# Side-chain swaps in a ferredoxin minibinder

The target, a ferredoxin from Eubacteriales: MKYLLDLDMDKCISCGACAVACMDQHDTNLEHGDPALRWVTRLERQQGERVAFLGLSMACMHCNDAPCVTGCPVGCLHKDPETGMTVVNPTHCIGCHSCAMACPFGAPKFDPQGKIVKCDGCADRVRRGYLPACVRVCPTGALTLRTEEEQRRQNQAHLLRHVLKLIEDA

The starting 63-residue minibinder: SLREEIENMSKKELIKHLAKLFIKQGVFKDPDKSTVEKVDRYMKYFSKETIVEHLYALMKYLN

Structure prediction before any mutation:
């Protein structure tokens, strides 16, 4: 059963809990130069005379057609067949950065030894029936784990609401 | 105001408050007596402004 991790930016409050939980889950040591795998930022947008803010929590998007997998010359990245997450085995990593150059989101990072590190979707937790650490701690439900089936139903419902809104406003 | 009170606190004070809220929310899988120091190691690399935004957002949501 394949899973999707979704962010609802309308619900995100930029609290940072997801980033800290991710660092704790992966034993990230920022002092020794380990990179954070999930980061939270605010987007600023001018709306007339006001500045509006939108919360954003970013990590690997776990793309189906992952350019980082295709781009790795030594096969460090692959799709986990059980969860659909893009996972990393850094054993043969040569530090070439091809994966980072291929990723439009900047999700692949590198540790002090030059080895690939990346969000793995908490695939081990998900296989055991647990939520990813970032999802588990999100206070507003902005981050959610869904099956492909659940996402498809939500997309159909969203489309229907949009069409009905257009009919009402006409 | 709460926002002004938070903005006037030192970075160390802000990190301690944020750590206590994260522990209460269950952010850490196994919180122990070193957990506040762990949060400090994570957050000292962020700007005070970022920590203020995190703390304010979380306090506003919880109240």
């Amino acid at each position: 059963m394949k899973y999707l991790l979704d962010l609802d930016m309308d619900k995100c409050i930029s609290c940072g809990a997801c980033a800290v939980a991710c660092m704790d889950q992966h034993d990230t040591n920022l002092e020794h130069g380990d990179p954070a795998l999930r980061w939270v930022t605010r987007l600023e947008r001018q709306q007339g005379e006001r500045v509006a803010f939108l919360g954003l929590s970013m990590a690997c998007m776990h793309c189906n057609d992952a350019p980082c997998v295709t781009g790795c010359p030594v096969g460090c990245l692959h799709k986990d067949p059980e969860t659909g997450m893009t996972v990393v085995n850094p054993t043969h990593c040569i530090g070439c950065h091809s994966c980072a150059m291929a990723c439009p989101f900047g999700a692949p990072k590198f540790d002090p030894q030059g080895k690939i590190v990346k969000c793995d979707g908490c695939a081990d937790r998900v296989r055991r029936g647990y939520l990813p650490a970032c999802v588990r701690v999100c206070p507003t439900g902005a981050l959610t784990l869904r099956t492909e089936e659940e996402q498809r139903r939500q997309n159909q419902a969203h489309l229907l609401r949009h069409v009905l809104k257009l009919i009402e406003d006409a | 105001s709460l926002r002004e009170e938070i903005e006037n606190m030192s970075k160390k004070e802000l990190i301690k408050h944020l750590a206590k809220l994260f522990i209460k929310q269950g952010v850490f899988k196994d919180p122990d007596k070193s957990t506040v120091e762990k949060v400090d190691r994570y957050m000292k690399y962020f700007s005070k402004e970022t920590i203020v935004e995190h703390l304010y957002a979380l306090m506003k949501y919880l109240n």

The target site includes a loop from Ile13 to Gly16, a helical surface carrying Ala17, Val20 and Met23, and a stretch from Arg136 to Thr140. Target Leu30 adds nonpolar surface, while Asp24, Asp27, Glu31 and Arg42 supply charges.

All structures and outcomes here come from computation rather than experiment. Each design is compared with the reference, the best sequence so far. Swapped residues belong to the binder, and the residues they contact belong to the target.

## Design 1

What follows from p.Gln25Asp/p.Tyr42Ile/p.Tyr45Lys? Gln25 grazes Val137 and Pro139, Tyr42 covers Val20, Met23 and Leu30, and Tyr45 meets Leu30 and Glu31.

Predicted binding is reduced, and no reliable pose emerges. Losing two rings around target Leu30 may be responsible, but the swaps cannot be separated.

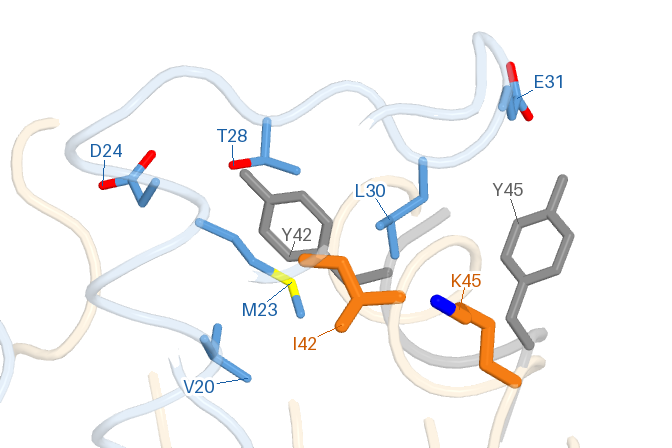
Swaps p.Tyr42Ile/p.Tyr45Lys appear with old side chains gray, new ones orange, and target residues including Val20, Met23, Leu30 and Glu31 blue. These views use one predicted model apiece and draw its polar contacts as dashes; the description keeps to bonds found in a majority of the models.

## Design 2

Binder Phe22, in helix 2, rests against Gly16, Ala17 and Val20. What does p.Phe22Tyr do?

Predicted binding is greatly improved, and this becomes the reference. Tyr22 keeps the packing and hydrogen-bonds to the Cys15 backbone, so its hydroxyl probably anchors the ring. Binder Gln25 and Tyr42 also gain hydrogen bonds, to the Val137 backbone and Asp24 respectively.

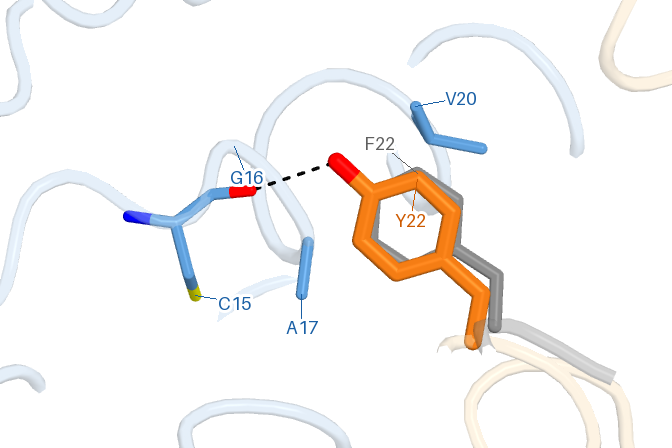
The swap p.Phe22Tyr is shown with target Cys15, Gly16, Ala17 and Val20.

## Design 3

How does p.Phe46Val fare, shrinking a loop residue that only brushes Met23 and Leu30?

Predicted binding is essentially unchanged, and the reference stays. Val46 makes no lasting contact, suggesting that the phenyl ring contributes little.

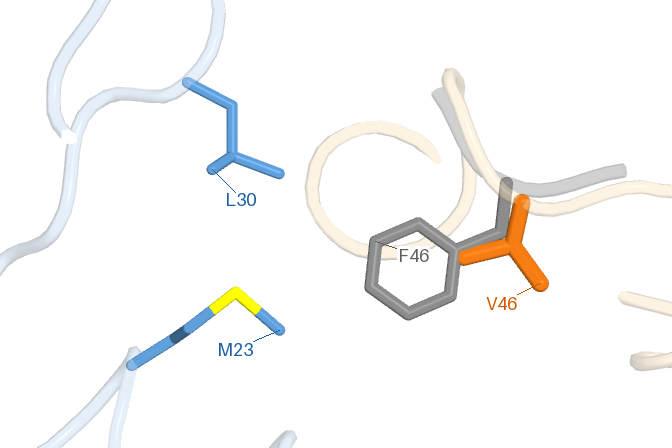
Target Met23 and Leu30 accompany p.Phe46Val.

## Design 4

Binder Lys11, in helix 2, has no persistent target contact. What happens when p.Lys11Asp reverses its charge?

The swap is expected to hurt. Asp11 also lacks a partner, and the mixed contact changes elsewhere offer no clear explanation. Aspartate's poor fit to helices could contribute.

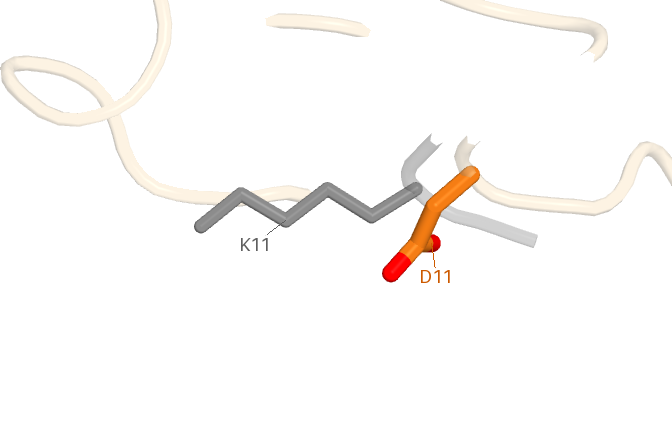
The swap p.Lys11Asp appears with no target residue near enough to draw.

## Design 5

Binder Tyr22 bonds to the Cys15 backbone and covers Gly16, Ala17 and Val20. How does p.Tyr22Glu compare?

The modelled interaction gets much weaker. Glu22 retains only Val20, and binder His54 loses its bond to the Ser14 backbone. A carboxylate offers neither a ring nor a hydrogen-bond donor, the likely problem.

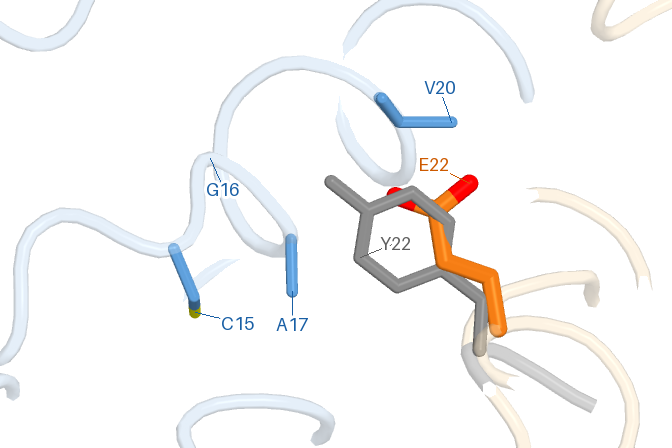
Target Cys15, Gly16, Ala17 and Val20 frame p.Tyr22Glu.

## Design 6

What about p.Tyr22Met, offering a flexible, nonpolar chain to the same Cys15, Gly16, Ala17 and Val20?

The calculation strongly disfavors it and cannot place the binder confidently. Hydrophobicity alone apparently cannot replace a rigid ring tipped with a hydroxyl.

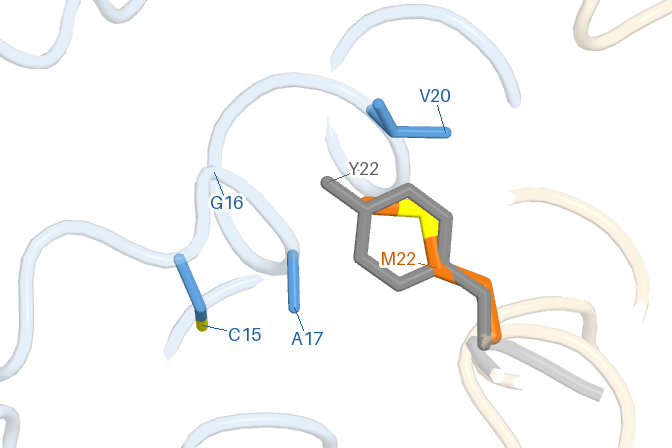
The swap p.Tyr22Met is drawn beside target Cys15, Gly16, Ala17 and Val20.

## Design 7

Binder Gln25 bonds to the Val137 backbone, Glu37 has no steady partner, and His54 bonds to the Ser14 backbone while touching Cys15, Gly16 and Val40. What does p.Gln25Asp/p.Glu37Lys/p.His54Gln do?

Predicted binding is sharply reduced. Both backbone bonds and the Val40 contact disappear, while Lys37 stays unengaged. These losses plausibly matter, though no swap is isolated.

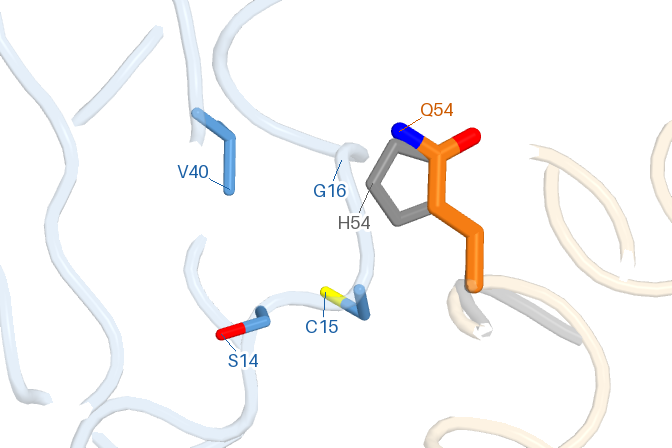
Target Ser14, Cys15, Gly16 and Val40 surround p.His54Gln.

## Design 8

Binder Tyr22, Gln25 and His54 bond to the backbone at Cys15, Val137 and Ser14 respectively. How does p.Tyr22Phe/p.Gln25Glu/p.His54Met perform?

It underperforms badly in silico. Phe22 and Met54 keep some packing, Glu25 disengages, and all three bonds vanish. Design 2 suggests that the missing hydroxyl explains at least part of this.

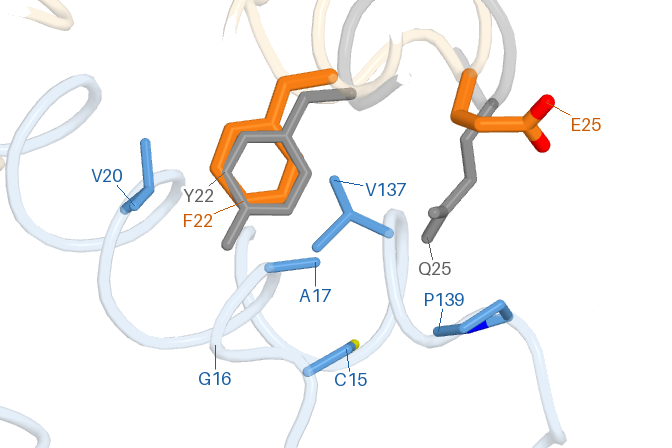
Swaps p.Tyr22Phe/p.Gln25Glu appear with target residues including Cys15, Val20, Val137 and Pro139.

## Design 9

In a binder loop, Tyr45 lies against Leu30 and Glu31. What comes of p.Tyr45His?

The modelled interaction holds about level, so the reference keeps tyrosine. His45 touches both residues, and a smaller ring seems sufficient.

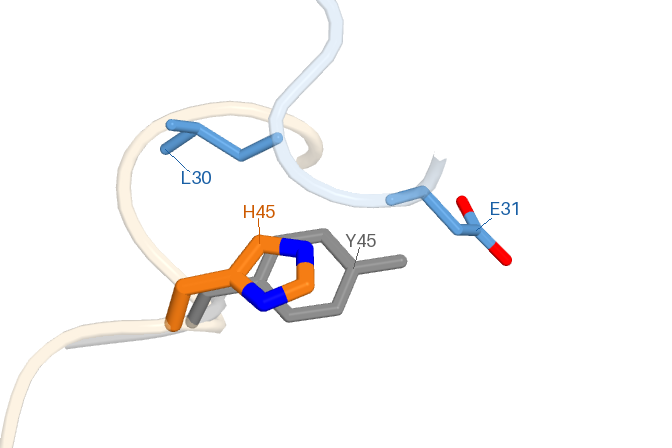
Target Leu30 and Glu31 are shown with p.Tyr45His.

## Design 10

Binder Tyr61, in helix 4, contacts Ile13, Pro139 and Thr140 and bonds to the Pro139 backbone. What is the effect of p.Tyr61Phe?

Predicted binding is about the same, and the swap is not retained. Phe61 preserves the packing without the bond, so this hydroxyl appears dispensable.

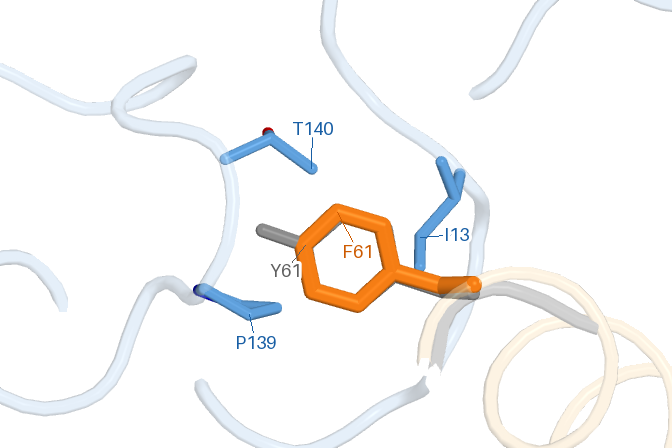
The swap p.Tyr61Phe appears beside target Ile13, Pro139 and Thr140.

## Design 11

Binder Phe28 touches Val20 and Asp24, Glu53 pairs with Arg42, and Tyr61 covers Ile13, Pro139 and Thr140. Where does p.Phe28Arg/p.Glu53Tyr/p.Tyr61Leu land?

It roughly ties in silico, leaving the reference in place. Arg28 forms a salt bridge with Asp24 as binder Lys38 loses its own. Tyr53 lies against Ser14 and Arg42, and Leu61 maintains the packing. Gains may offset losses.

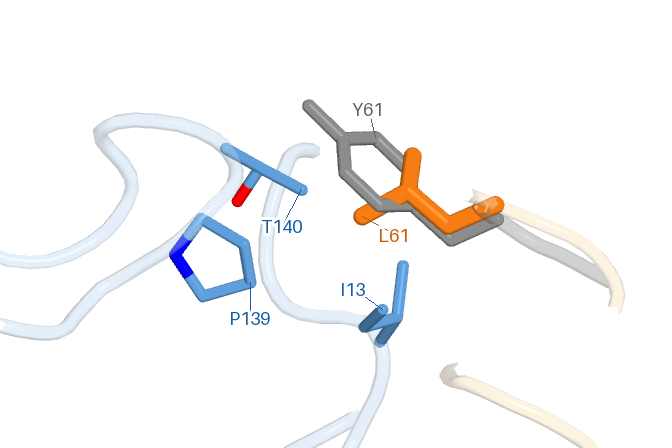
Target Ile13, Pro139 and Thr140 frame p.Tyr61Leu.

## Design 12

Binder Tyr22 combines its Cys15 backbone bond with packing against Gly16, Ala17 and Val20. What happens with p.Tyr22Arg?

The modelled interaction gets far weaker. Arg22 keeps the bond but loses Val20, and binder Gln25 and His54 lose their bonds to the target backbone. A donor without the ring is apparently insufficient.

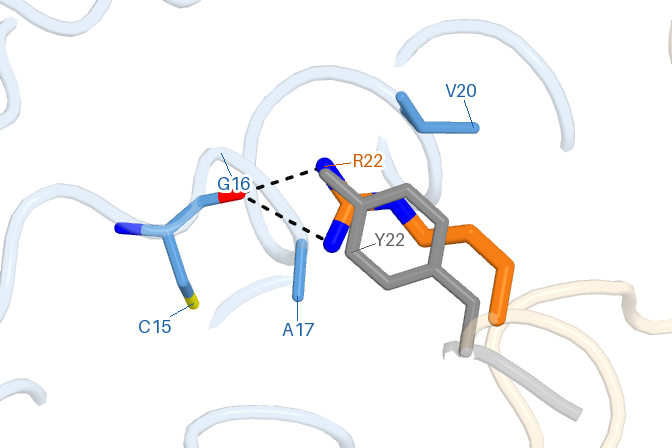
The swap p.Tyr22Arg is shown among target Cys15, Gly16, Ala17 and Val20.

## Design 13

Binder Leu21 in helix 2 and Val39 in helix 3 lack stable contacts, while Phe46 skims Met23 and Leu30. How does p.Leu21Arg/p.Val39Leu/p.Phe46Tyr fare?

Predicted binding is improved, and all three swaps enter the reference. Leu39 reaches Val20, Tyr46 grazes Ala19 and Met23, and Arg21 finds no partner. Binder Val27 also regains Val20, and Lys29 gains hydrogen bonds to Asp24. Fuller packing around target Val20 is a plausible cause, but no single swap can be credited.

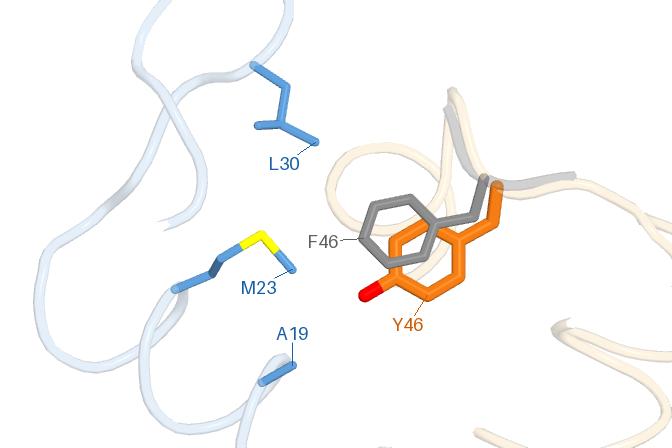
Target Ala19, Met23 and Leu30 accompany p.Phe46Tyr.

## Design 14

Binder Val27 nestles among Ala17, Val20, Ala21 and Val137, Tyr42 touches Met23 and bonds to Asp24, and Tyr45 meets Leu30. What does p.Val27His/p.Tyr42Val/p.Tyr45Lys do?

It is heavily disfavored by the calculation, with no dependable pose. Histidine may crowd valine's niche, and the loss of both tyrosines echoes design 1.

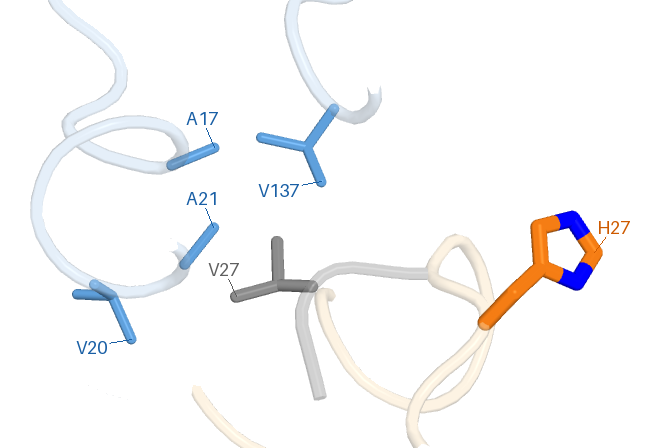
The swap p.Val27His is overlaid on the earlier design's pose beside target Ala17, Val20, Ala21 and Val137.

## Design 15

Binder Arg41 brushes Leu30 and Glu31, Glu53 pairs with Arg42, and Leu58 touches Cys15. What results from p.Arg41Lys/p.Glu53Phe/p.Leu58Val?

Predicted binding hardly moves, and the reference stands. Lys41 grazes Leu30, Val58 keeps Cys15, and the new ring meets target Ser14, Arg42, Phe53 and Gly55. Binder Glu49 takes over the Arg42 salt bridge, perhaps compensating.

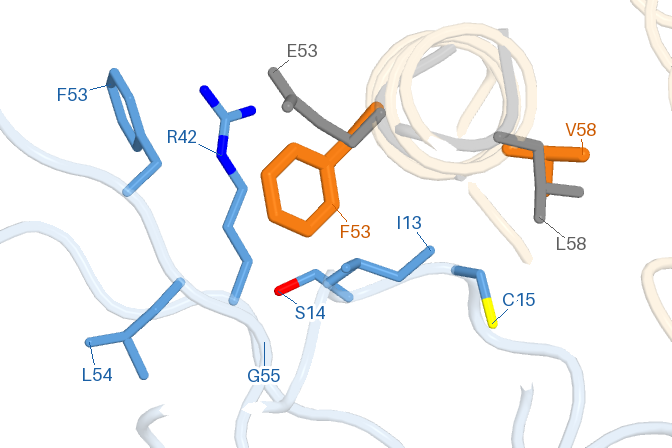
Swaps p.Glu53Phe/p.Leu58Val appear with target residues including Ser14, Cys15, Arg42 and Phe53.

## Design 16

Binder Tyr22 bonds to the Cys15 backbone, Leu39 touches Val20, and Ala57 meets Ile13. How does p.Tyr22Phe/p.Leu39Lys/p.Ala57Gly compare?

The combination is expected to hurt greatly. Phe22 packs without the bond, Lys39 leaves Val20, and Gly57 scarcely reaches Ile13. The missing hydroxyl probably contributes, possibly compounded by thinner nonpolar contact.

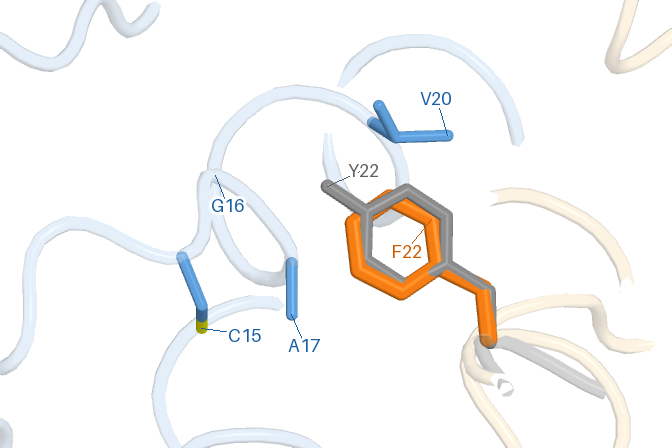
Target Cys15, Gly16, Ala17 and Val20 surround p.Tyr22Phe.

## Design 17

Binder Glu53, in helix 4, forms a salt bridge with Arg42. What follows from p.Glu53Ser?

Predicted binding is effectively unchanged, and the reference keeps glutamate. Ser53 only skims Ser14 and Arg42, suggesting that the bridge adds little.

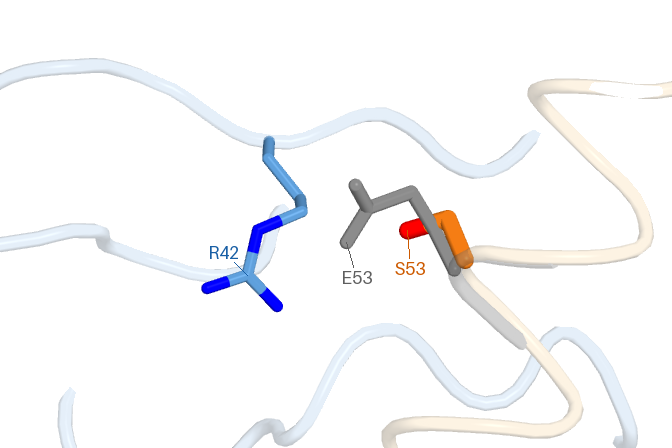
The swap p.Glu53Ser is drawn with target Arg42.

## What the predictions favor

Design 13 is the overall best: SLREEIENMSKKELIKHLAKRYIKQGVFKDPDKSTVEKLDRYMKYYSKETIVEHLYALMKYLN

It carries p.Leu21Arg/p.Phe22Tyr/p.Val39Leu/p.Phe46Tyr, has a confidently modelled interface, and far outperforms the start in silico.

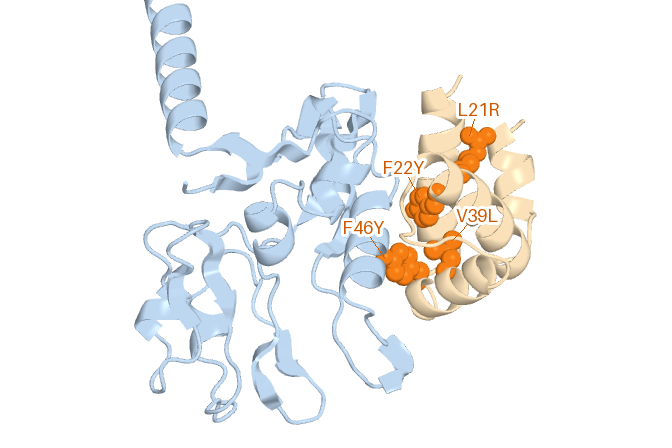
The final complex shows the target pale blue, the binder pale orange, and side chains differing from the start as orange spheres.

Above all, the predictions favor tyrosine at binder position 22, which both covers target Gly16, Ala17 and Val20 and bonds to the Cys15 backbone. Combined swaps give less direct support to binder Gln25 and His54 as partners for the target backbone, nonpolar Val27 and Leu39 around target Val20, and Tyr42 beside target Met23 and Asp24.

Other binder positions look more permissive. Position 45 accepts histidine, position 53 needs no charge, and position 61 seems to need only nonpolar bulk against target Ile13, Pro139 and Thr140.

The calculations argue against replacing binder Tyr22, placing aspartate at position 11, and combinations that strip several bonds to the target backbone or remove both rings at positions 42 and 45.